# Substitutions at the interface of a nanobody with dephospho-CoA kinase

The nanobody covered a largely helical surface of dephospho-CoA kinase from Limosilactobacillus. One part offered an aromatic ring and a cluster of aliphatic side chains, while the other was a polar, acid-rich helix running into a loop. All statements about binding rest on scoring the interfaces of predicted structures, so neither structures nor outcomes were measured.

Target sequence: MTKLIGLTGGIATGKSTVSTLLRLSGYPVIDADQLVRQLQTAHSKGLERLTAVFGSGILNADQTLNRQALGSLVFSDQTKLAKLNMVMQPLIRDEIWRQVKNYQKQQIPYVILDAPLLFEENYADECDLVVVVATDHQIQVQRLMKRNGYSQAEAEQRIDSQMPLAEKKRLADIVIDNNGSKEELKRQVAGLIDQMHNNRL

Starting nanobody sequence: QVQLQESGGGLVQPGGSLRLSCAASGSIPSNTDLGWYRQVPGKERELVATINRYGIETFADSARGRFTISRGNAKNTVYLQMNNLKPEDTAVYYCWSKLLGYVIYETWGQGTQVTVSS

A model of the two together, with the target as the first chain:
Amino acid sequence: MTKLIGLTGGIATGKSTVSTLLRLSGYPVIDADQLVRQLQTAHSKGLERLTAVFGSGILNADQTLNRQALGSLVFSDQTKLAKLNMVMQPLIRDEIWRQVKNYQKQQIPYVILDAPLLFEENYADECDLVVVVATDHQIQVQRLMKRNGYSQAEAEQRIDSQMPLAEKKRLADIVIDNNGSKEELKRQVAGLIDQMHNNRL
Amino acid sequence: QVQLQESGGGLVQPGGSLRLSCAASGSIPSNTDLGWYRQVPGKERELVATINRYGIETFADSARGRFTISRGNAKNTVYLQMNNLKPEDTAVYYCWSKLLGYVIYETWGQGTQVTVSS
């Protein structure tokens, strides 16, 4: 039976490095953000269903999603926000399970669901295990300031726009702490990969 | 369309206090960050304080220790208590919201003037 491993973290925790290392080790990685974006592109199944629910007023002239129009509708009316969630969540879940079933036919033992918003968008309940990549708050702040040129307050606001990392760690089955060097992170990930190769998860 | 409306601005002497209020014309979704930015003419808007859905507060260094932020019970209001005001706090203060999730949507109030001078 193929196990679905949820991979998440916080902003600037190094989750993408972990995801890349897992992919390079030969495990399939499903990118949840990419799925959401694909479902909101012109002519996608997701945008067609959103248009059926909300009307053509959510479209630009070129048939792409007018994010301001959709956002204004759902911000104004929590019933409409619930409808947005009711359209998107099943489509994403269906696509995740379609891919997992295909990997199960190939007898692949583990599939990674790479989802920055794993908890916030309620994907964690679909997973057999949850891995959280975590970093101390001040390290996150410093990384964002260096990477993006943010002030300290701007970096803090971006970090705080997501579920608190401490809460994610409490809910995780496995925590990878990325407070040290890249080499230390690679060693932790190698340990996880070794457990996966030996079917110990 | 939900609109954000600020109130509570005005003229105050250095060392004084003001309480800014922001009311949404309807209920704000729970997955929404709220806060306050300010703008001095000729400069970009800058973050003053935010509060997320979990109650986590963020303050600019200039505000930390002097300002507090809170969210109303119905979650359609946000307040900024400004104490020990200084001339450099003079600006237009904007209520801000950011909806998260499958669509990201920011909206701003019209602004309220705060002037700190003798």

Residues were numbered sequentially along each chain, without an antibody scheme. Initially, the binder's CDR3 lay across the hydrophobic region, including target Phe75 and Leu84, and CDR2 met the stretch from target Glu156 to Pro164. Each variant was compared with its parent sequence, the best design at that point.

1. Leu99Tyr replaced a CDR3 leucine that rested against target Phe75. The modelled interaction became much weaker, and the leucine was kept. Tyr99 still met Phe75 and also reached target Leu81, but binder Tyr102 lost its hydrogen bond to target Tyr123, and binder Val103 left target Leu84. The larger ring may have displaced the rest of the loop.

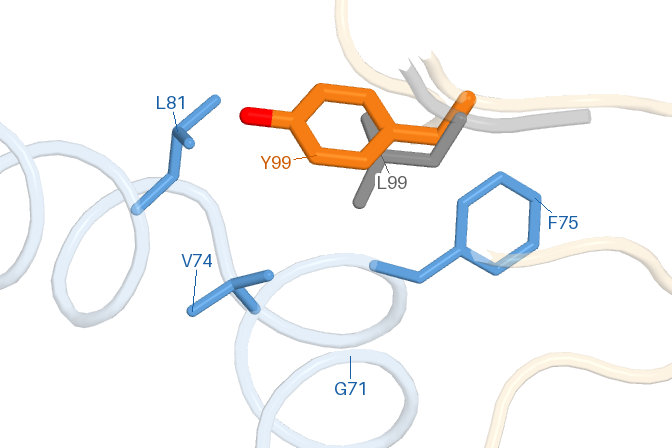
Leu99Tyr is shown with the old side chain in gray, the new one in orange, and target Gly71, Val74, Phe75 and Leu81 in blue. Each close-up shows one of several predicted models, with close polar atoms joined by dashes; the text follows the consensus of the predictions, so the two can differ.

2. Asp33Val removed a CDR1 carboxylate that only grazed target Ser161. Predicted affinity was higher, and this variant became the parent sequence. Val33 packed against Ser161, and binder Leu4 gained contact with target Phe75. A small nonpolar group probably suited the site better than a charge lacking a steady hydrogen-bond partner.

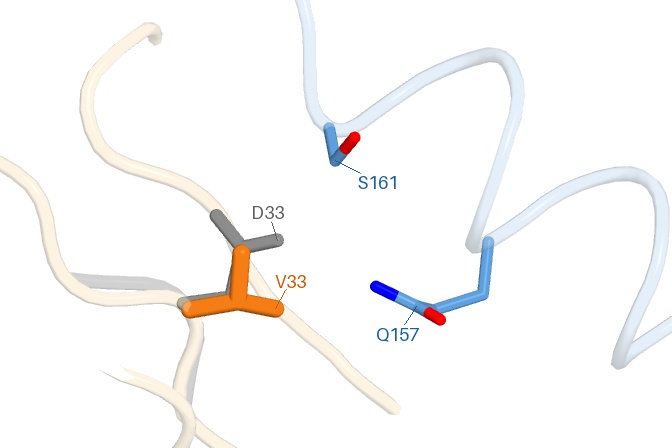
Asp33Val is shown beside target Gln157 and Ser161.

3. Tyr105Leu exchanged a CDR3 ring that spanned target Gln68, Gly71, Ser72 and Phe75. By the model, the variant was less likely to bind, and it was dropped. Leu105 reached only Gln68 and Gly71, and binder Thr107 lost Phe75, although binder Leu99 gained Gly71. A broad, flat ring seemed to cover this glycine-bearing helix face better than a branched chain.

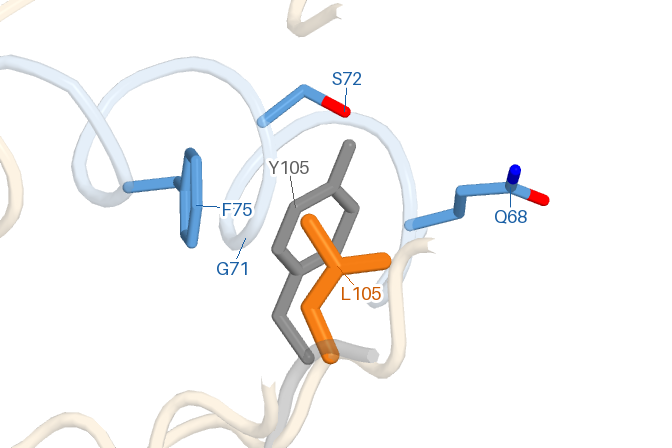
Tyr105Leu appears with target Gln68, Gly71, Ser72 and Phe75.

4. Arg53Gln altered a CDR2 residue that had no consistent contact with the target. Predicted affinity hardly moved, so the arginine stayed. Gln53 formed a hydrogen bond to the backbone of target Ser161, which perhaps only made up for bonds to water that it displaced.

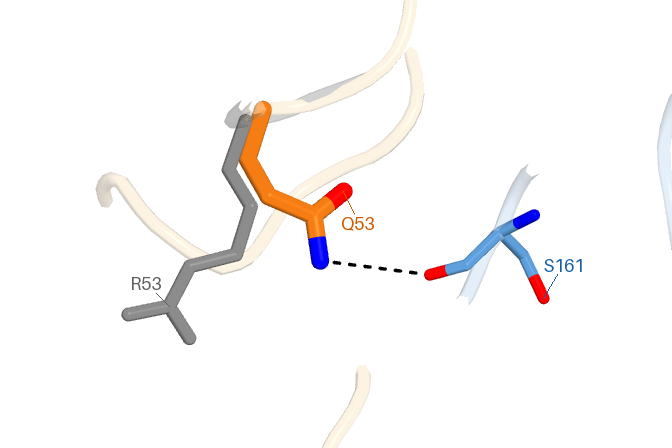
Arg53Gln is drawn next to target Ser161.

5. Asn52Ser shortened a CDR2 side chain that hydrogen-bonded to the backbone of target Asp160. The modelled interaction grew stronger, and the substitution was carried forward. Ser52 preserved the bond, while binder Leu47 gained target Ala153 and Glu154, binder Tyr54 gained target Ser161, and binder Ile56 lost target Pro164. The smaller residue plausibly let the nanobody settle closer to the polar helix.

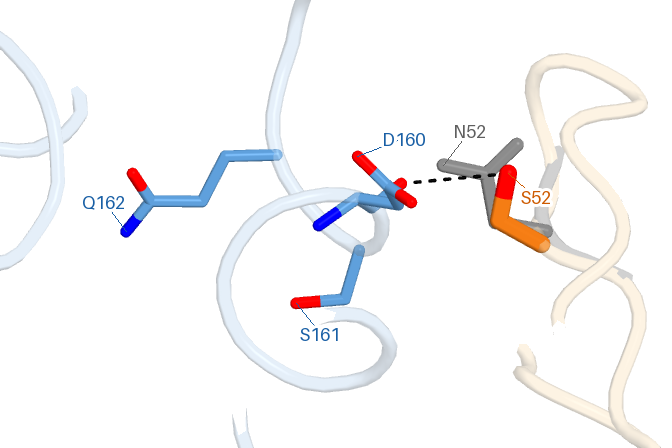
Asn52Ser is shown with target Asp160, Ser161 and Gln162.

6. Ser27Leu changed a CDR1 serine that brushed target Phe75, Ser76, Asp77 and Gln78. The model rated binding about as likely as before, and the parent sequence stood. Leu27 found no lasting partner, and binder Leu47 lost target Glu154. The position appeared too peripheral for added hydrophobic bulk to matter.

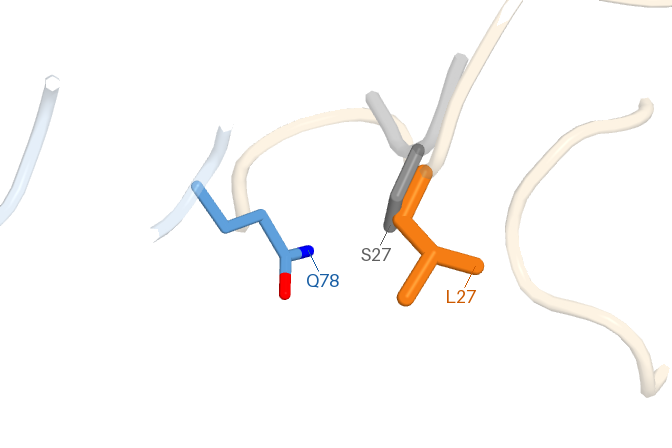
Ser27Leu appears alongside target Gln78.

7. Ser52His placed an imidazole ring where the CDR2 serine had bonded to the backbone of target Asp160. Predicted affinity fell sharply, and the serine was retained. The model could not place this variant reliably, so no contacts could explain the loss, although crowding by the ring was a possibility.

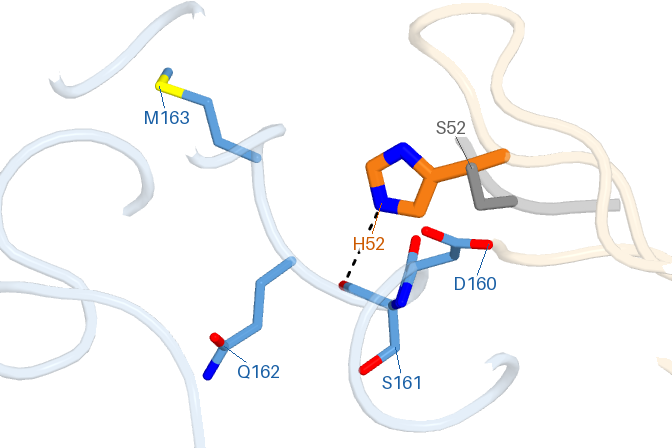
Ser52His is drawn with target Asp160, Ser161, Gln162 and Met163.

8. Val33Ser + Ser97Leu altered a CDR1 residue lying against target Ser161 and a CDR3 residue lying against target Phe75. The pair weakened the modelled interaction and was discarded. Ser33 only skimmed target Gln157 and Ser161, while Leu97 remained on Phe75. Binder Gln3 lost Phe75 and its hydrogen bonds to target Ser72, whereas binder Val2 gained target Phe75 and Ser76, and binder Ser52 packed against target Asp160. Either looser packing at position 33 or a displaced amino terminus could have been responsible.

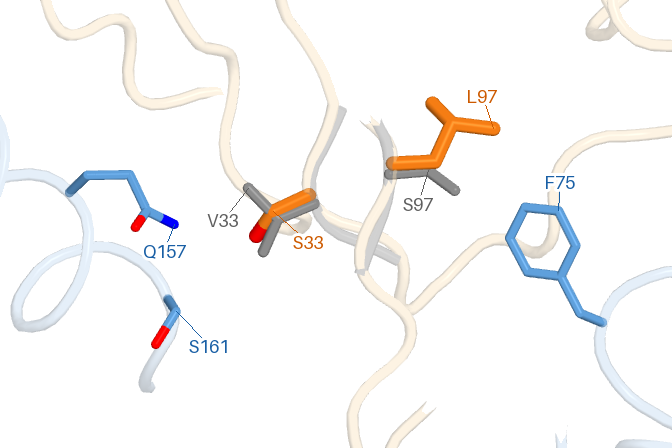
Val33Ser + Ser97Leu is shown with target Phe75, Gln157 and Ser161.

9. Val33Asp + Thr50Ser replaced the CDR1 valine touching target Ser161 and a CDR2 threonine touching target Gln157. This variant was more likely to bind, by the model, and became the parent sequence. Ser50 made only faint contact with Gln157, while Asp33 now hydrogen-bonded to both Gln157 and Ser161. Binder Arg53 bonded to the Ser161 backbone and binder Thr58 to target Asp160, although some packing was lost elsewhere. Since valine had earlier outperformed aspartate, the acid's value apparently depended on its neighbours. Serines at positions 50 and 52 may have given it room to reach its partners, but Thr50Ser was never tested alone.

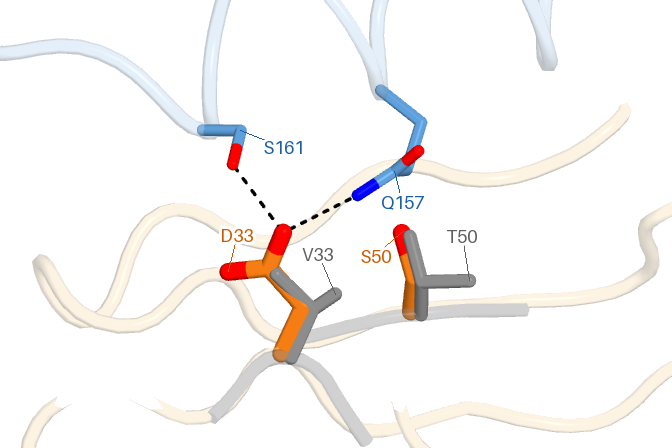
Val33Asp + Thr50Ser appears with target Gln157 and Ser161.

10. Ser52Arg + Ser97Thr changed the CDR2 serine bonded to the backbone of target Asp160 and the CDR3 serine on target Phe75. A much weaker modelled interaction resulted, and neither substitution was kept. Arg52 lay along target Gln157 and Asp160, bonding instead to the Gln157 backbone. Thr97 still touched Phe75, but binder Val2 took the place of Gln3 on that ring, and the Gln3 bonds to target Ser72 disappeared. Bulk at position 52 was a plausible cause, though it could not be separated from the change at 97.

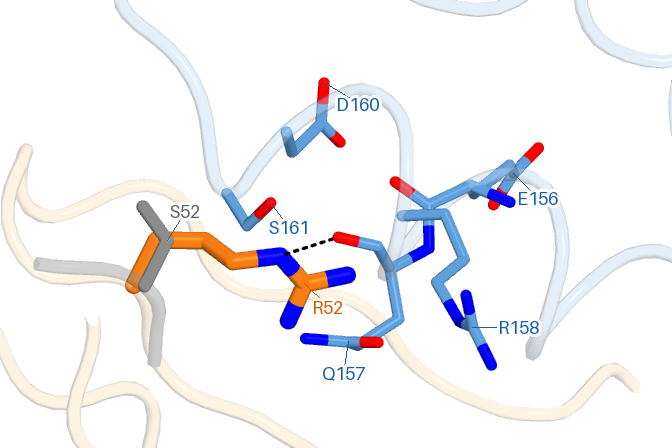
Ser52Arg is drawn among target Glu156, Gln157, Arg158, Asp160 and Ser161.

11. Arg53Tyr + Ile56Ala replaced a CDR2 arginine bonded to the backbone of target Ser161 and an isoleucine resting on target Asp160. Predicted affinity was lower, leaving the parent sequence unchanged. Tyr53 had no stable partner, while Ala56 still touched Asp160. Binder Tyr54 regained target Pro164, but binder Gln3 again gave way to Val2 at target Phe75 and released target Ser72. Lost hydrogen bonds and the smaller surface of alanine may both have contributed.

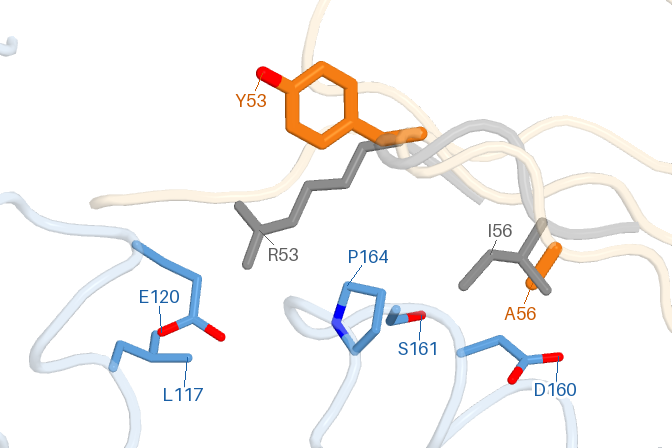
Arg53Tyr + Ile56Ala is shown with target Leu117, Glu120, Asp160, Ser161 and Pro164.

12. Ser52Asn put the original amide where the CDR2 serine packed against target Asp160 and bonded to its backbone. The model judged binding far less likely, and the serine remained. Asn52 made the same contacts, yet binder Asp33 lost its bonds to target Gln157 and Ser161, and binder Arg53 lost its bond to the Ser161 backbone. This suggested that a small residue at 52 allowed the surrounding polar network to form.

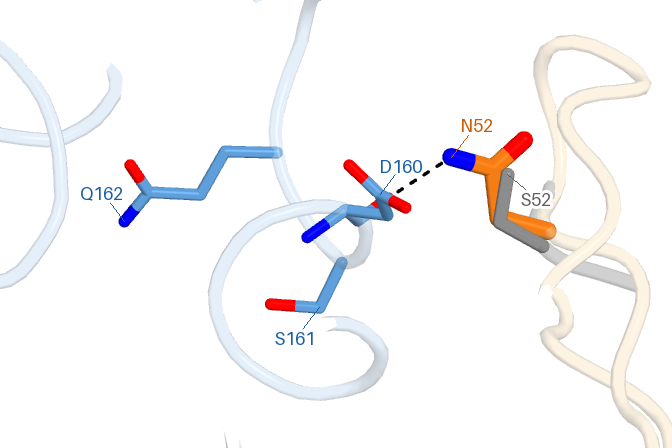
Ser52Asn appears beside target Asp160, Ser161 and Gln162.

13. Gly26Tyr + Gly101Arg added side chains to CDR1 and CDR3 glycines that lightly touched target Ser76 and Glu121, respectively. Predicted affinity dropped steeply, and both glycines were kept. Tyr26 packed against Ser76, while Arg101 met target Leu81, hydrogen-bonded to target Asn85 and formed a salt bridge with Glu121. However, binder Gln3 lost its bond to the target Ser72 backbone, binder Ser30 its bond to target Gln78, and binder Tyr102 its contact with target Val36. One or both glycines may have permitted a loop shape worth more than the new contacts.

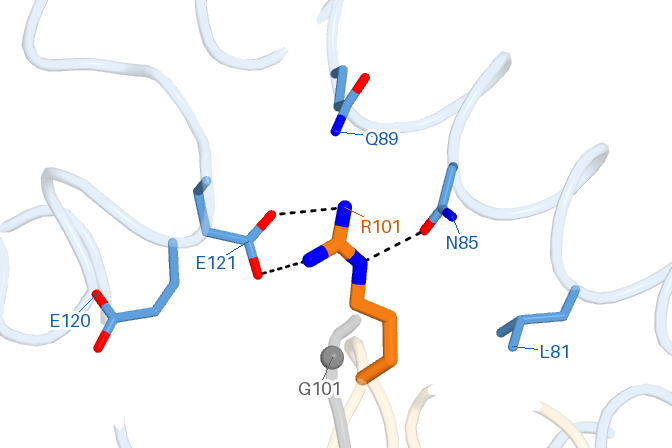
Gly101Arg is drawn with target Leu81, Asn85, Gln89, Glu120 and Glu121.

14. Tyr54Pro replaced a CDR2 ring lying over target Ser161, Gln162 and Met163. The modelled interaction was far weaker, and the variant was set aside. Pro54 reached only Ser161, and binder Gln3 lost target Ser72 and Phe75. Reduced coverage of the target loop probably mattered, and proline may also have distorted the CDR2 backbone.

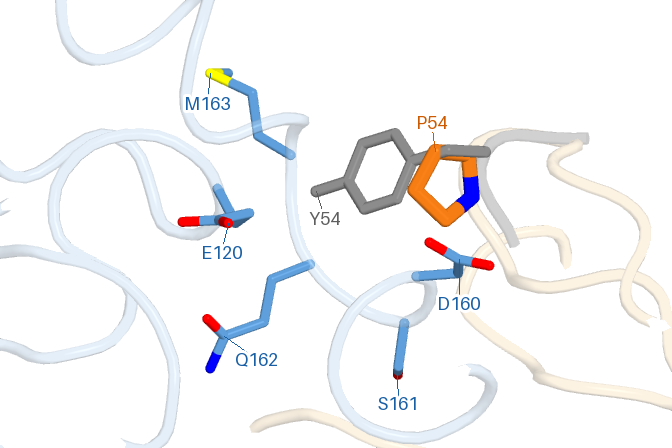
Tyr54Pro is shown with target Glu120, Asp160, Ser161, Gln162 and Met163.

15. Tyr102Phe removed the hydroxyl from a CDR3 residue that sat among target Val36, Leu84, Asn85, Met88, Gln89 and Ile92 and hydrogen-bonded to target Glu121. Predicted affinity was essentially unchanged, and the tyrosine stayed. Phe102 lost Glu121 and Ile92 but kept the other packing and the bond from its own backbone to target Gln40. The hydroxyl therefore seemed to add little.

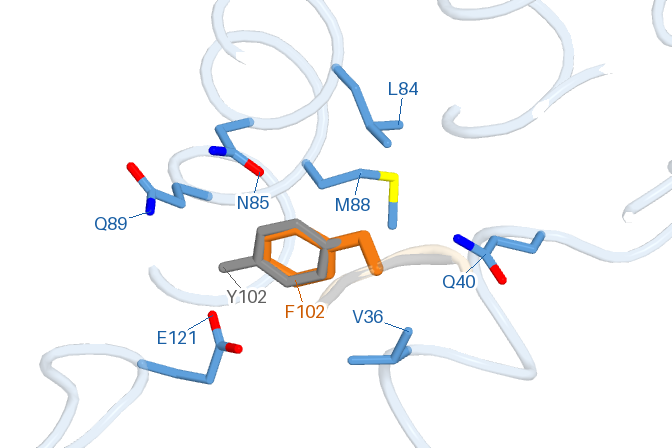
Tyr102Phe appears among target Val36, Gln40, Leu84, Asn85, Met88, Gln89 and Glu121.

The best design overall was variant 9. Because position 33 had returned to aspartate, it differed from the start only by Thr50Ser + Asn52Ser. Its predicted affinity was far higher than that of the starting nanobody, and its interface was modelled with confidence.

Final nanobody sequence: QVQLQESGGGLVQPGGSLRLSCAASGSIPSNTDLGWYRQVPGKERELVASISRYGIETFADSARGRFTISRGNAKNTVYLQMNNLKPEDTAVYYCWSKLLGYVIYETWGQGTQVTVSS

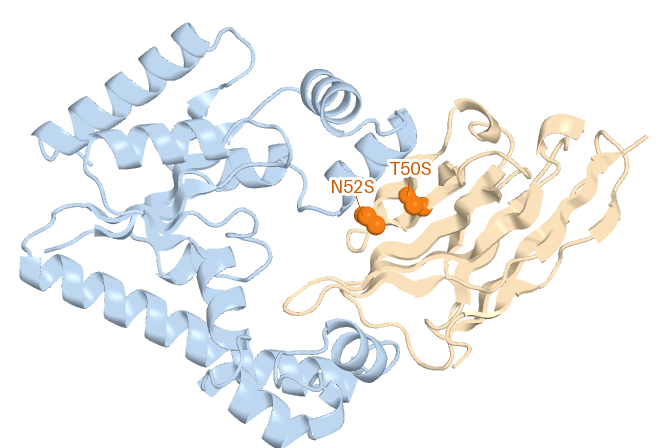
The whole final complex is shown with the target in pale blue, the binder in pale orange, and the side chains that differ from the start as orange spheres.

Along target Gln157 to Ser161, the predictions favored small, polar binder residues. Serine at 52 had the clearest support, and in the presence of Ser50 it accompanied a hydrogen-bond network involving binder Asp33, Arg53 and Thr58. Aspartate at 33 was preferred only when it had such partners. Nearby, binder Tyr54 covered the target loop at Gln162 and Met163.

On the hydrophobic side, the predictions favored binder Leu99 and Tyr105 near target Phe75, while either tyrosine or phenylalanine at 102 served beside target Leu84 and Met88. They disfavored the larger residues tried at 52, tyrosine at 99, leucine at 105, proline at 54, and bulky replacement of Gly26 and Gly101 together. Several variants with lower predicted affinity also lost hydrogen bonding between binder Gln3 and target Ser72. Overall, the model appeared to reward side chains that let both parts of the interface fit at once, more than those that simply added local contacts.